# Nanobody substitutions against a YabP family protein

The target is a YabP family protein from Alicyclobacillus.

Target sequence: MDPAEGHDVHIFGRREIEVTGVERLERFDAEAFVIATRAGELSVQGKSLAIKAFDRQTGIIRIEGEIGALLYGDHRRAPRWGRLRP

Starting nanobody (VHH), numbered sequentially along the chain: QVQLVESGGGVVQTGDSLMLSCTVSGHTFSIVGMGWFRQTPRKQREFVAAISRTGGKTIYGNSVKGRFTVSRDNAKNMVYLRMNSLKPEDTAVYFCAVVGEVTQSSLTENQVIYWGQGTQVTVSS

The predicted pose of the binder on its target:
Amino acid sequence: MDPAEGHDVHIFGRREIEVTGVERLERFDAEAFVIATRAGELSVQGKSLAIKAFDRQTGIIRIEGEIGALLYGDHRRAPRWGRLRP
Amino acid sequence: QVQLVESGGGVVQTGDSLMLSCTVSGHTFSIVGMGWFRQTPRKQREFVAAISRTGGKTIYGNSVKGRFTVSRDNAKNMVYLRMNSLKPEDTAVYFCAVVGEVTQSSLTENQVIYWGQGTQVTVSS
């Protein structure tokens, strides 16, 4: 089975994002969320971000705020400007 | 990392009041909801109370409604649980918890993002 199956991202008006296939929420603040997913580490970046909902059993997190960027992780390389540290 | 440290537990008598506190480290306190759960040795963790990130909404488990009050102080990064009219059935380890926004009438342990270490409350007859 492809490990990426069951991981999706839905963005609603750049003001809410729903991420499925969530394994862990590694760290977060109002500017970035670093999420371990079945498809790798996802960094959700923006402004005024907050957790709207989280459910460990379904593996779904909803984040509200102004969504600016989504980056899939490259966390085994040295940290670079504009990225969260692994 | 987010760390949650509960305090204020202890041994009290039936009918007493007690206030638990939880200190939340880091810059994330203002963007999360907070909750309290409790556990006895042979049971799963029971939802006790939760408060929205702004403090504008509070919800309570049926067994504590009317007796317990949850509140928060965002300037001090603290969440509180005032427990009045305590009963032996309230004896448990109480856990502070980070949750999402409080929009439902109850929460389950699956909706907890981070757990505290817990503080023991014992209510004697």
């Amino acid at each position: 089975m492809d490990p990426a199956e069951g991981h999706d991202v839905h963005i609603f008006g750049r003001r809410e994002i729903e991420v499925t296939g969530v394994e862990r929420l590694e760290r977060f603040d109002a500017e970035a969320f670093v999420i371990a997913t079945r498809a790798g580490e996802l960094s959700v970046q923006g402004k005024s971000l907050a957790i709207k909902a989280f459910d460990r059993q379904t593996g779904i997190i909803r984040i509200e705020g102004e969504i600016g960027a989504l980056l899939y992780g490259d966390h085994r390389r040295a940290p670079r400007w504009g990225r969260l540290r692994p | 990392q987010v760390q949650l440290v509960e305090s204020g537990g202890g041994v009290v008598q039936t009918g007493d009041s007690l206030m638990l506190s939880c200190t939340v480290s880091g810059h994330t306190f203002s963007i999360v909801g907070m909750g309290w759960f409790r556990q006895t040795p042979r049971k799963q963790r029971e939802f006790v109370a939760a408060i929205s990130r702004t403090g504008g909404k509070t919800i309570y488990g049926n067994s504590v409604k009317g007796r317990f009050t949850v509140s928060r102080d965002n300037a001090k990064n603290m969440v509180y649980l005032r427990m009045n009219s305590l009963k032996p059935e309230d004896t448990a380890v109480y856990f502070c918890a980070v949750v999402g926004e409080v929009t439902q009438s109850s929460l389950t342990e699956n909706q907890v993002i981070y757990w505290g270490q817990g503080t023991q409350v014992t209510v004697s007859s």

All structures and outcomes here come from computed predictions of the interface, with no affinity measured.

## 1. G100P

Replacing glycine with proline at position 100, in the binder's CDR3 loop, is predicted to strengthen binding. G100 only grazes target I51 and K52, whereas the proline ring rests against target I51, A53 and F54. Proline adds nonpolar surface and restricts the backbone, which may outweigh the contacts that neighboring binder E101 loses with target K52. G100P is carried forward.

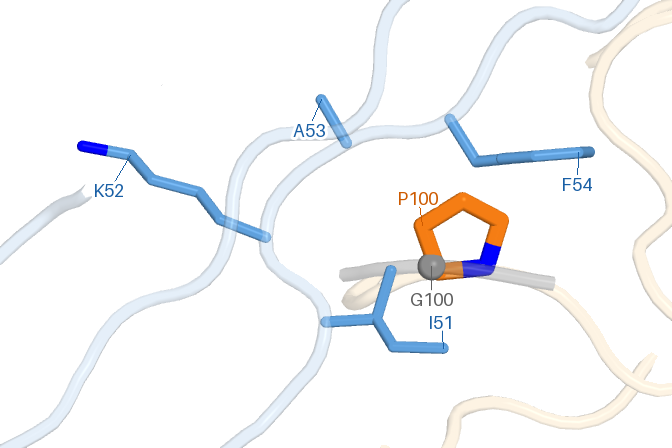
G100P beside target I51, K52, A53 and F54, with the old side chain gray, the new one orange and target residues blue. In every panel, a dashed line is a polar contact in that particular model; the text counts only contacts that most of the models share.

## 2. I31R

With I31R in CDR1, predicted affinity decreases. The isoleucine lies against target F28, D29, A30 and A50, but the arginine keeps only A30. The backbone of binder I113 also loses a hydrogen bond to target R56. In this version of the loop, arginine appears to give up packing without finding polar partners in return, and the variant is set aside.

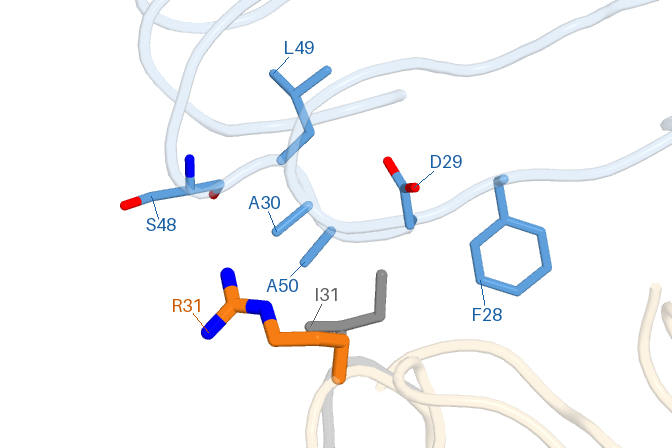
I31R with target F28, D29, A30, S48, L49 and A50.

## 3. H27Q, I31R, V32A and T58S

Combining H27Q, I31R and V32A in CDR1 with T58S in CDR2 gives a predicted gain. R31 now covers the isoleucine's former contacts and reaches target S48. Its side chain donates hydrogen bonds to the backbone of target S48 and L49, while its own backbone pairs with that of target I51.

Binder A32 stays against target F28, Q27 brushes target F28 and D29, and position 58 remains off the interface. Binder T28 gains a hydrogen bond to the target F28 backbone and I113 reaches target L25, although P100 leaves target I51. The smaller alanine may let the loop seat arginine differently, but no substitution can be credited alone. All four join the best design so far.

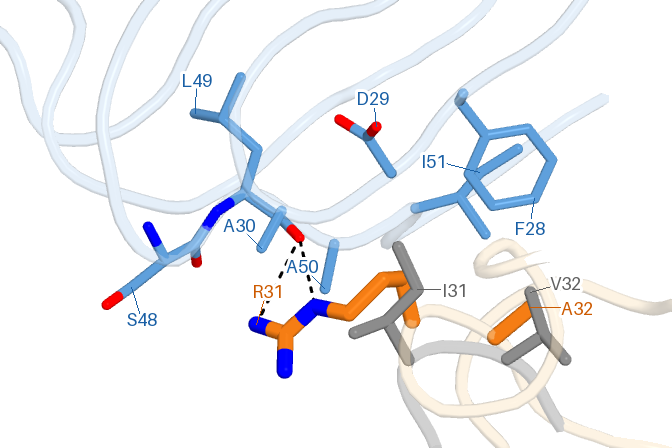
I31R and V32A with target F28 to A30 and S48 to I51.

## 4. Q27S, R31V, E101Y and V112I

Q27S and R31V in CDR1, together with E101Y and V112I in CDR3, are expected to reduce affinity sharply. The variant cannot be placed reliably on the target, so its contacts are unknown. Valine cannot supply the side-chain hydrogen bonds of R31, and binder positions 101 and 112 previously bonded through their backbones to target I51 and R56, respectively. Any of the changes could contribute, and none is kept.

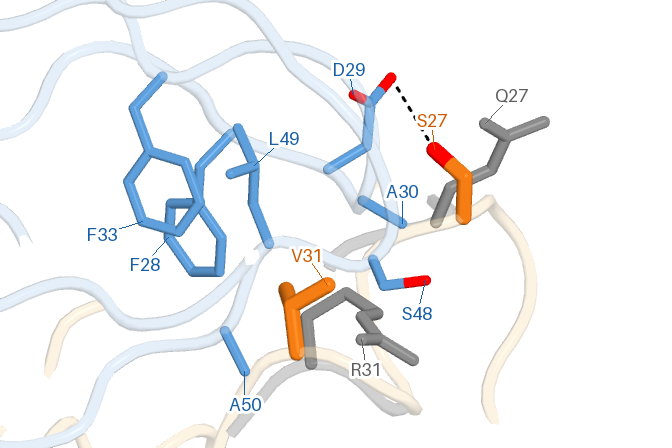
R31V and Q27S with target residues including F28, D29, S48 and L49.

## 5. Y114H

The CDR3 substitution Y114H is predicted to weaken binding. Tyrosine sets its ring against target F28 and hydrogen-bonds to the backbone of target L25. Histidine loses that bond and only skims F28, while binder I113 loses contacts with target L25 and R56. The shorter side chain probably cannot span both of tyrosine's partners, so Y114 stays.

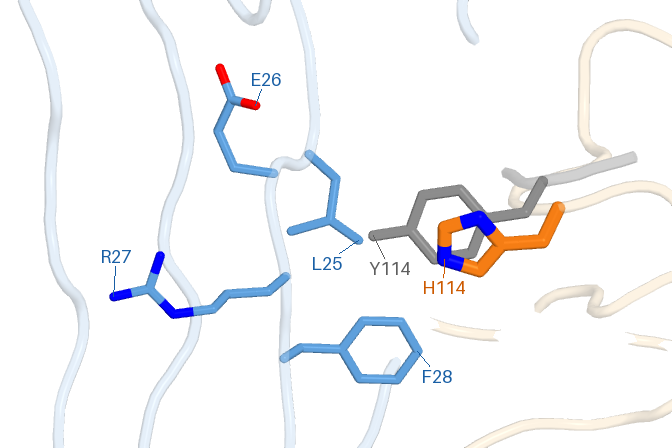
Y114H with target L25, E26, R27 and F28.

## 6. Q111F

Q111F, also in CDR3, brings a predicted loss. Glutamine makes only glancing contact with target F54, and the phenylalanine settles against target D55 instead. A nonpolar ring beside a carboxylate may displace water without replacing its hydrogen bonds, which would make the added contact costly. The binder keeps Q111.

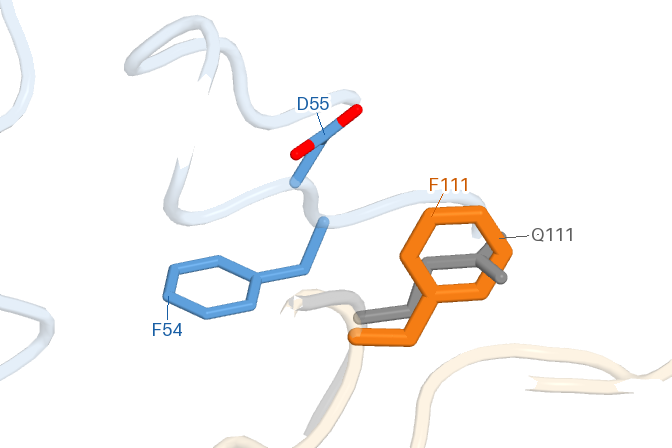
Q111F with target F54 and D55.

## 7. R31W

Predicted affinity decreases greatly with R31W in CDR1. Tryptophan contacts target F28 and I51 and preserves the backbone pairing with I51, but it loses the hydrogen bonds to target S48 and L49 and most of arginine's packing. Binder T28 also lets go of target F28. The broad, rigid ring seems to fit poorly where a flexible chain lay, and the variant is dropped.

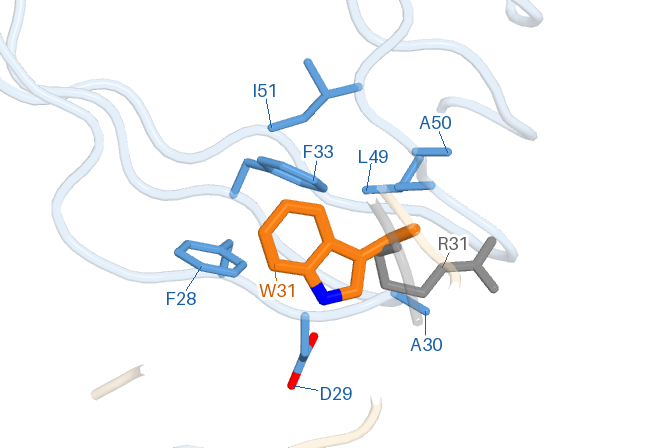
R31W with target residues including F28, A30, L49 and I51.

## 8. R31V, V99R, P100G and E101D

A large predicted loss follows R31V in CDR1 combined with V99R, P100G and E101D in CDR3. V31 retains much of the packing but lacks the hydrogen bonds to target S48 and L49. R99 finds no lasting partner, G100 only skims the target A53 and F54 surface that proline covered, and D101 puts negative charge near target E64.

Binder R53 gains a salt bridge to E64, evidently too little to compensate. The individual costs cannot be separated here, and the best design so far is unchanged.

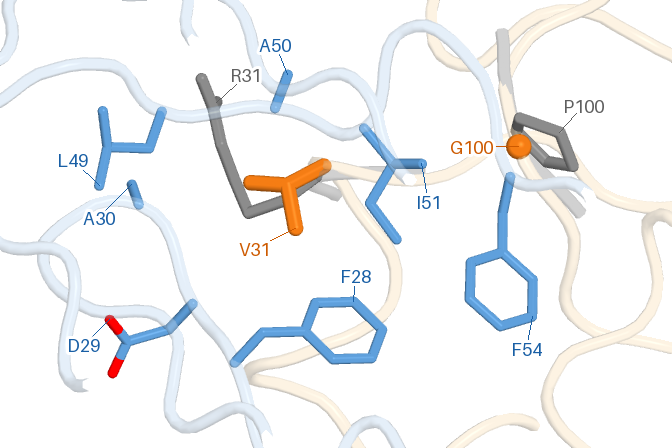
R31V and P100G with target residues including F28, A50, I51 and F54.

## 9. A32P

Introducing A32P into CDR1 is predicted to weaken binding substantially. Proline touches target F28, as alanine did, but binder T28 and R31 both lose their hold on that residue. New contacts from binder V98 to target F28 and from P100 to target I51 do not make up the difference. Proline's constrained backbone probably distorts CDR1, so rigidity that suits position 100 need not suit another site. A32 is retained.

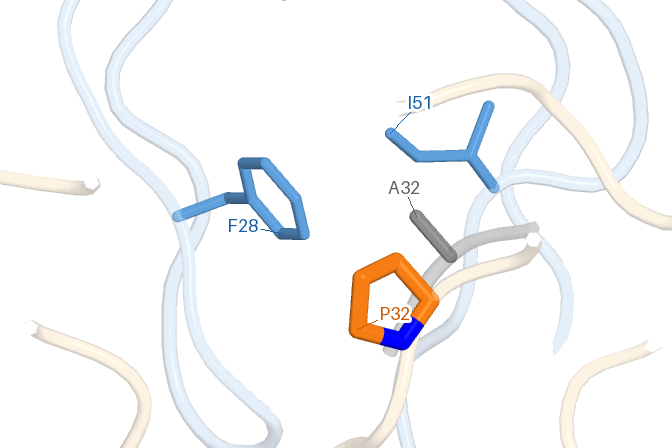
A32P with target F28 and I51.

## 10. E101D

Shortening the CDR3 glutamate through E101D leaves predicted affinity about the same. Aspartate keeps the backbone pairing with target I51, loses packing against target K52 and sits near the like charge of target E64. Binder I113 meanwhile gains contact with target F28. These changes may offset one another, or may matter little while the backbone stays paired. E101 remains.

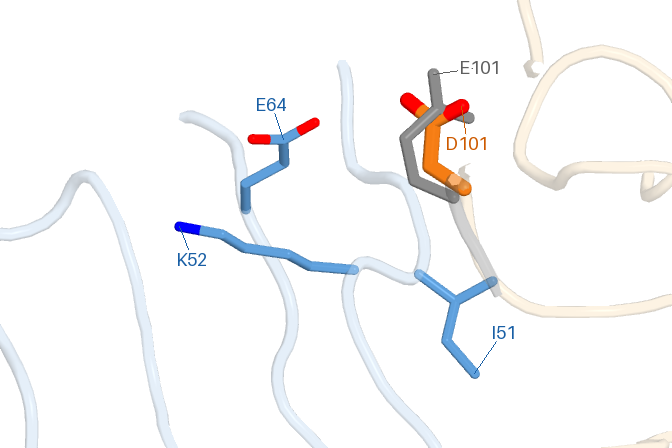
E101D with target I51, K52 and E64.

## 11. K57R

K57R in CDR2 makes no appreciable difference to predicted binding. Neither lysine nor arginine engages the target consistently, and both are positively charged. A conservative exchange away from the interface would be expected to do little, and this one is not adopted.

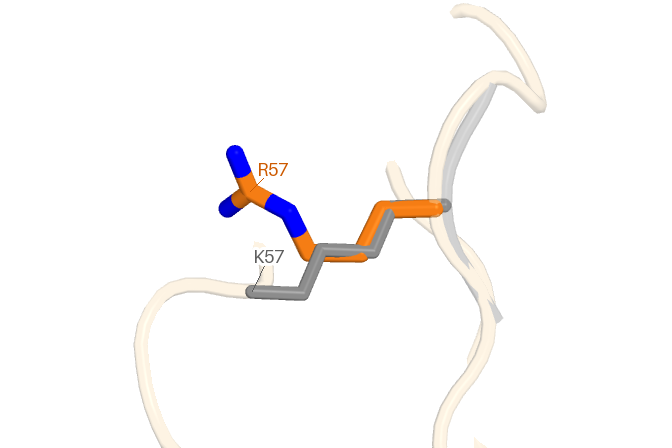
K57R, with no target residue near enough to be drawn.

## 12. I113V

The CDR3 substitution I113V is expected to enhance affinity. Valine keeps the hydrophobic contacts with target L25 and F54, while giving up contact with target I51 and the hydrogen bond from its backbone to target R56. The smaller branched side chain may fit more comfortably, but the contacts alone do not explain the gain. V113 becomes part of the best design so far.

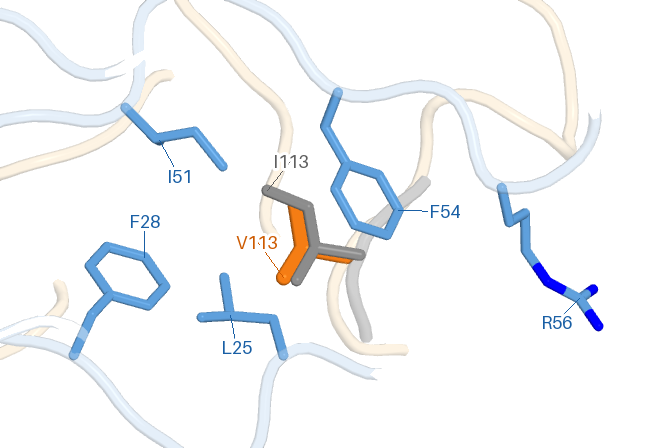
I113V with target L25, F28, I51, F54 and R56.

## 13. R31V, P100G, E101D and V113L

When R31V in CDR1 accompanies P100G, E101D and V113L in CDR3, predicted affinity decreases steeply. V31 lacks arginine's hydrogen bonds to target S48 and L49, glycine gives up close contact with target A53 and F54, and D101 approaches the negative charge of target E64. L113 keeps target L25 and F54 and adds I51.

Around target F28, binder T28 loses its hydrogen bond and A32 its contact, though V2 moves in. Since E101D alone was neutral earlier, the other substitutions or their combination are likelier causes. None is carried forward.

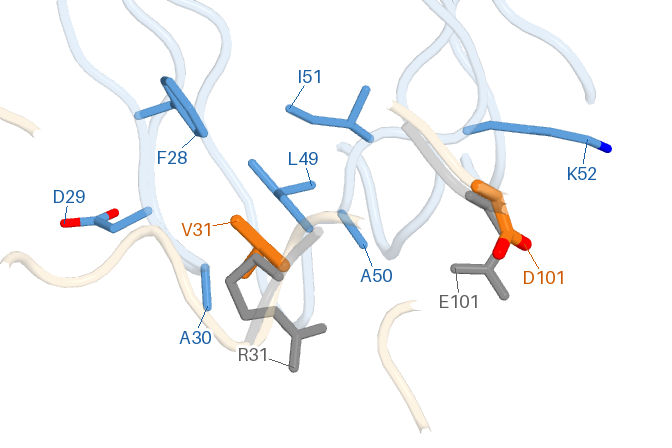
R31V and E101D with target F28 to A30 and L49 to K52.

## 14. E101W

E101W in CDR3 produces a large predicted loss. Tryptophan preserves the backbone pairing with target I51 and K52, adds a side-chain hydrogen bond to the I51 backbone, and lies against target K52 and E64. These richer contacts do not account for the result. One possibility is that a bulky ring shields charged target groups from water, a cost that a smaller acidic residue would largely avoid. The glutamate stays.

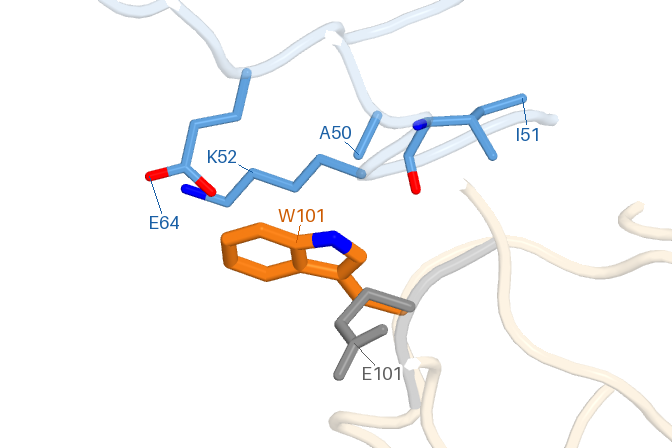
E101W with target A50, I51, K52 and E64.

## 15. P100K, N110V, V112N and Y114K

Changing CDR3 through P100K, N110V, V112N and Y114K is expected to reduce affinity greatly. No dependable binding geometry emerges, so only the former contacts can be read. P100 lay against target A53 and F54, N110 hydrogen-bonded with target R56 and Q57, V112 grazed target F54 and R56, and Y114 bridged target L25 and F28. Lysines may suit the nonpolar surfaces poorly, but their effect is not isolated. The variant is discarded.

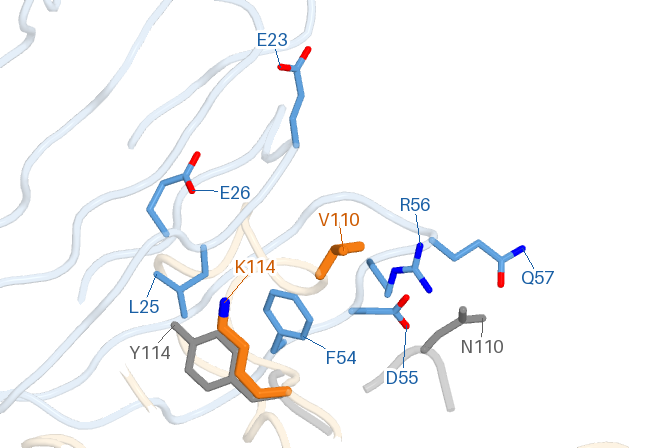
N110V and Y114K, laid onto the earlier design's pose, with target residues including L25, F54, R56 and Q57.

## 16. R31F

R31F in CDR1 is predicted to weaken binding severely. Of arginine's partners, phenylalanine retains only target D29 and A30, and the hydrogen bonds to target S48, L49 and I51 all disappear. Binder P100 and V113 pick up contact with I51 without rescuing the variant. As with tryptophan, an aromatic ring seems unable to follow arginine's path across this surface, so R31 is kept.

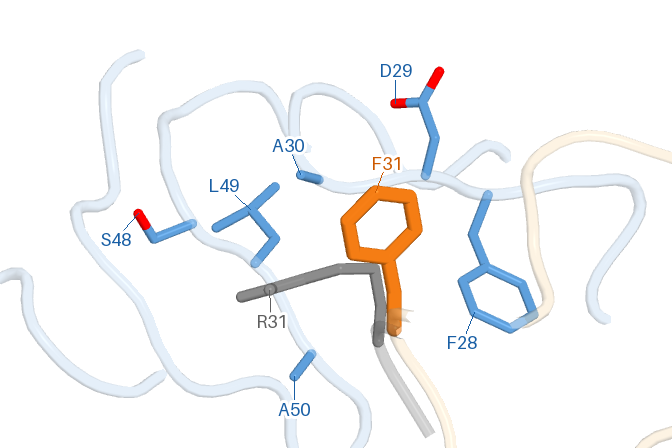
R31F with target F28, D29, A30, S48, L49 and A50.

## 17. R31V

On its own, R31V in CDR1 gives a predicted loss. Valine fits against target F28, D29, A30, L49 and A50 and keeps the backbone pairing with target I51, but it cannot hydrogen-bond to S48 and L49 as arginine does. This suggests that those bonds are valuable once the loop allows them. The loss is milder than in variant 13, implying that the accompanying CDR3 substitutions added a cost there. R31V is not adopted.

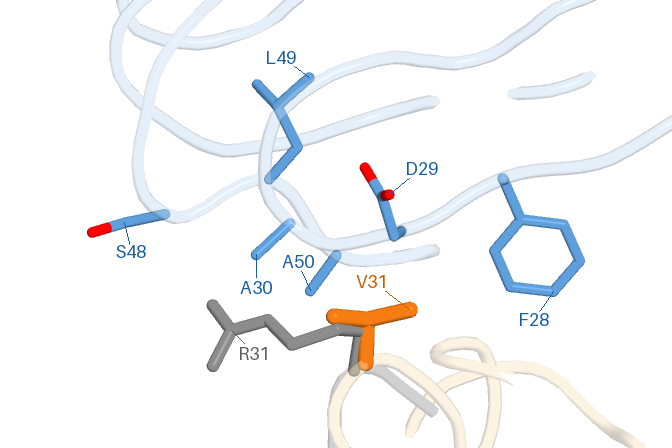
R31V with target F28, D29, A30, S48, L49 and A50.

## The final design and what the predictions favor

The best design overall is variant 12, which carries H27Q, I31R, V32A, T58S, G100P and I113V. It is predicted to bind far more strongly than the starting nanobody, and its interface is modelled with confidence.

Final sequence: QVQLVESGGGVVQTGDSLMLSCTVSGQTFSRAGMGWFRQTPRKQREFVAAISRTGGKSIYGNSVKGRFTVSRDNAKNMVYLRMNSLKPEDTAVYFCAVVPEVTQSSLTENQVVYWGQGTQVTVSS

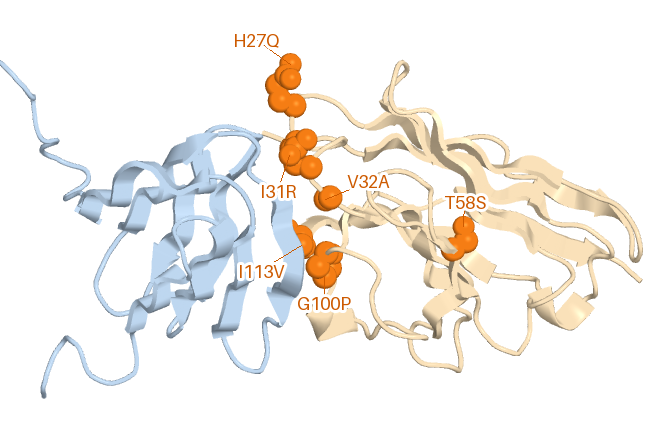
The final complex, with the target pale blue, the binder pale orange and side chains that differ from the start as orange spheres.

The predictions favor a binder that combines compact nonpolar contacts with hydrogen bonds to the target's backbone. In CDR1, that means arginine at 31 reaching target S48 and L49, with binder T28 and a small A32 against target F28. Arginine is favored only in the remodelled design, as it lowers predicted affinity when introduced alone.

In CDR3, the predictions favor proline at 100 against target A53 and F54, valine at 113 against target L25 and F54, and tyrosine at 114 spanning target L25 and F28. Position 101 pairs with the target strand through its backbone and accepts either glutamate or aspartate. Binder N110 bonds with target R56 and Q57, although its contribution is never tested separately.

The predictions disfavor aromatic residues at binder positions 31, 101 and 111, valine in place of a well-seated R31, proline at 32 and histidine at 114. Extra contact does not by itself raise predicted affinity, so each substitution is best judged by how its chemistry suits the target surface and whether its neighbors keep their interactions.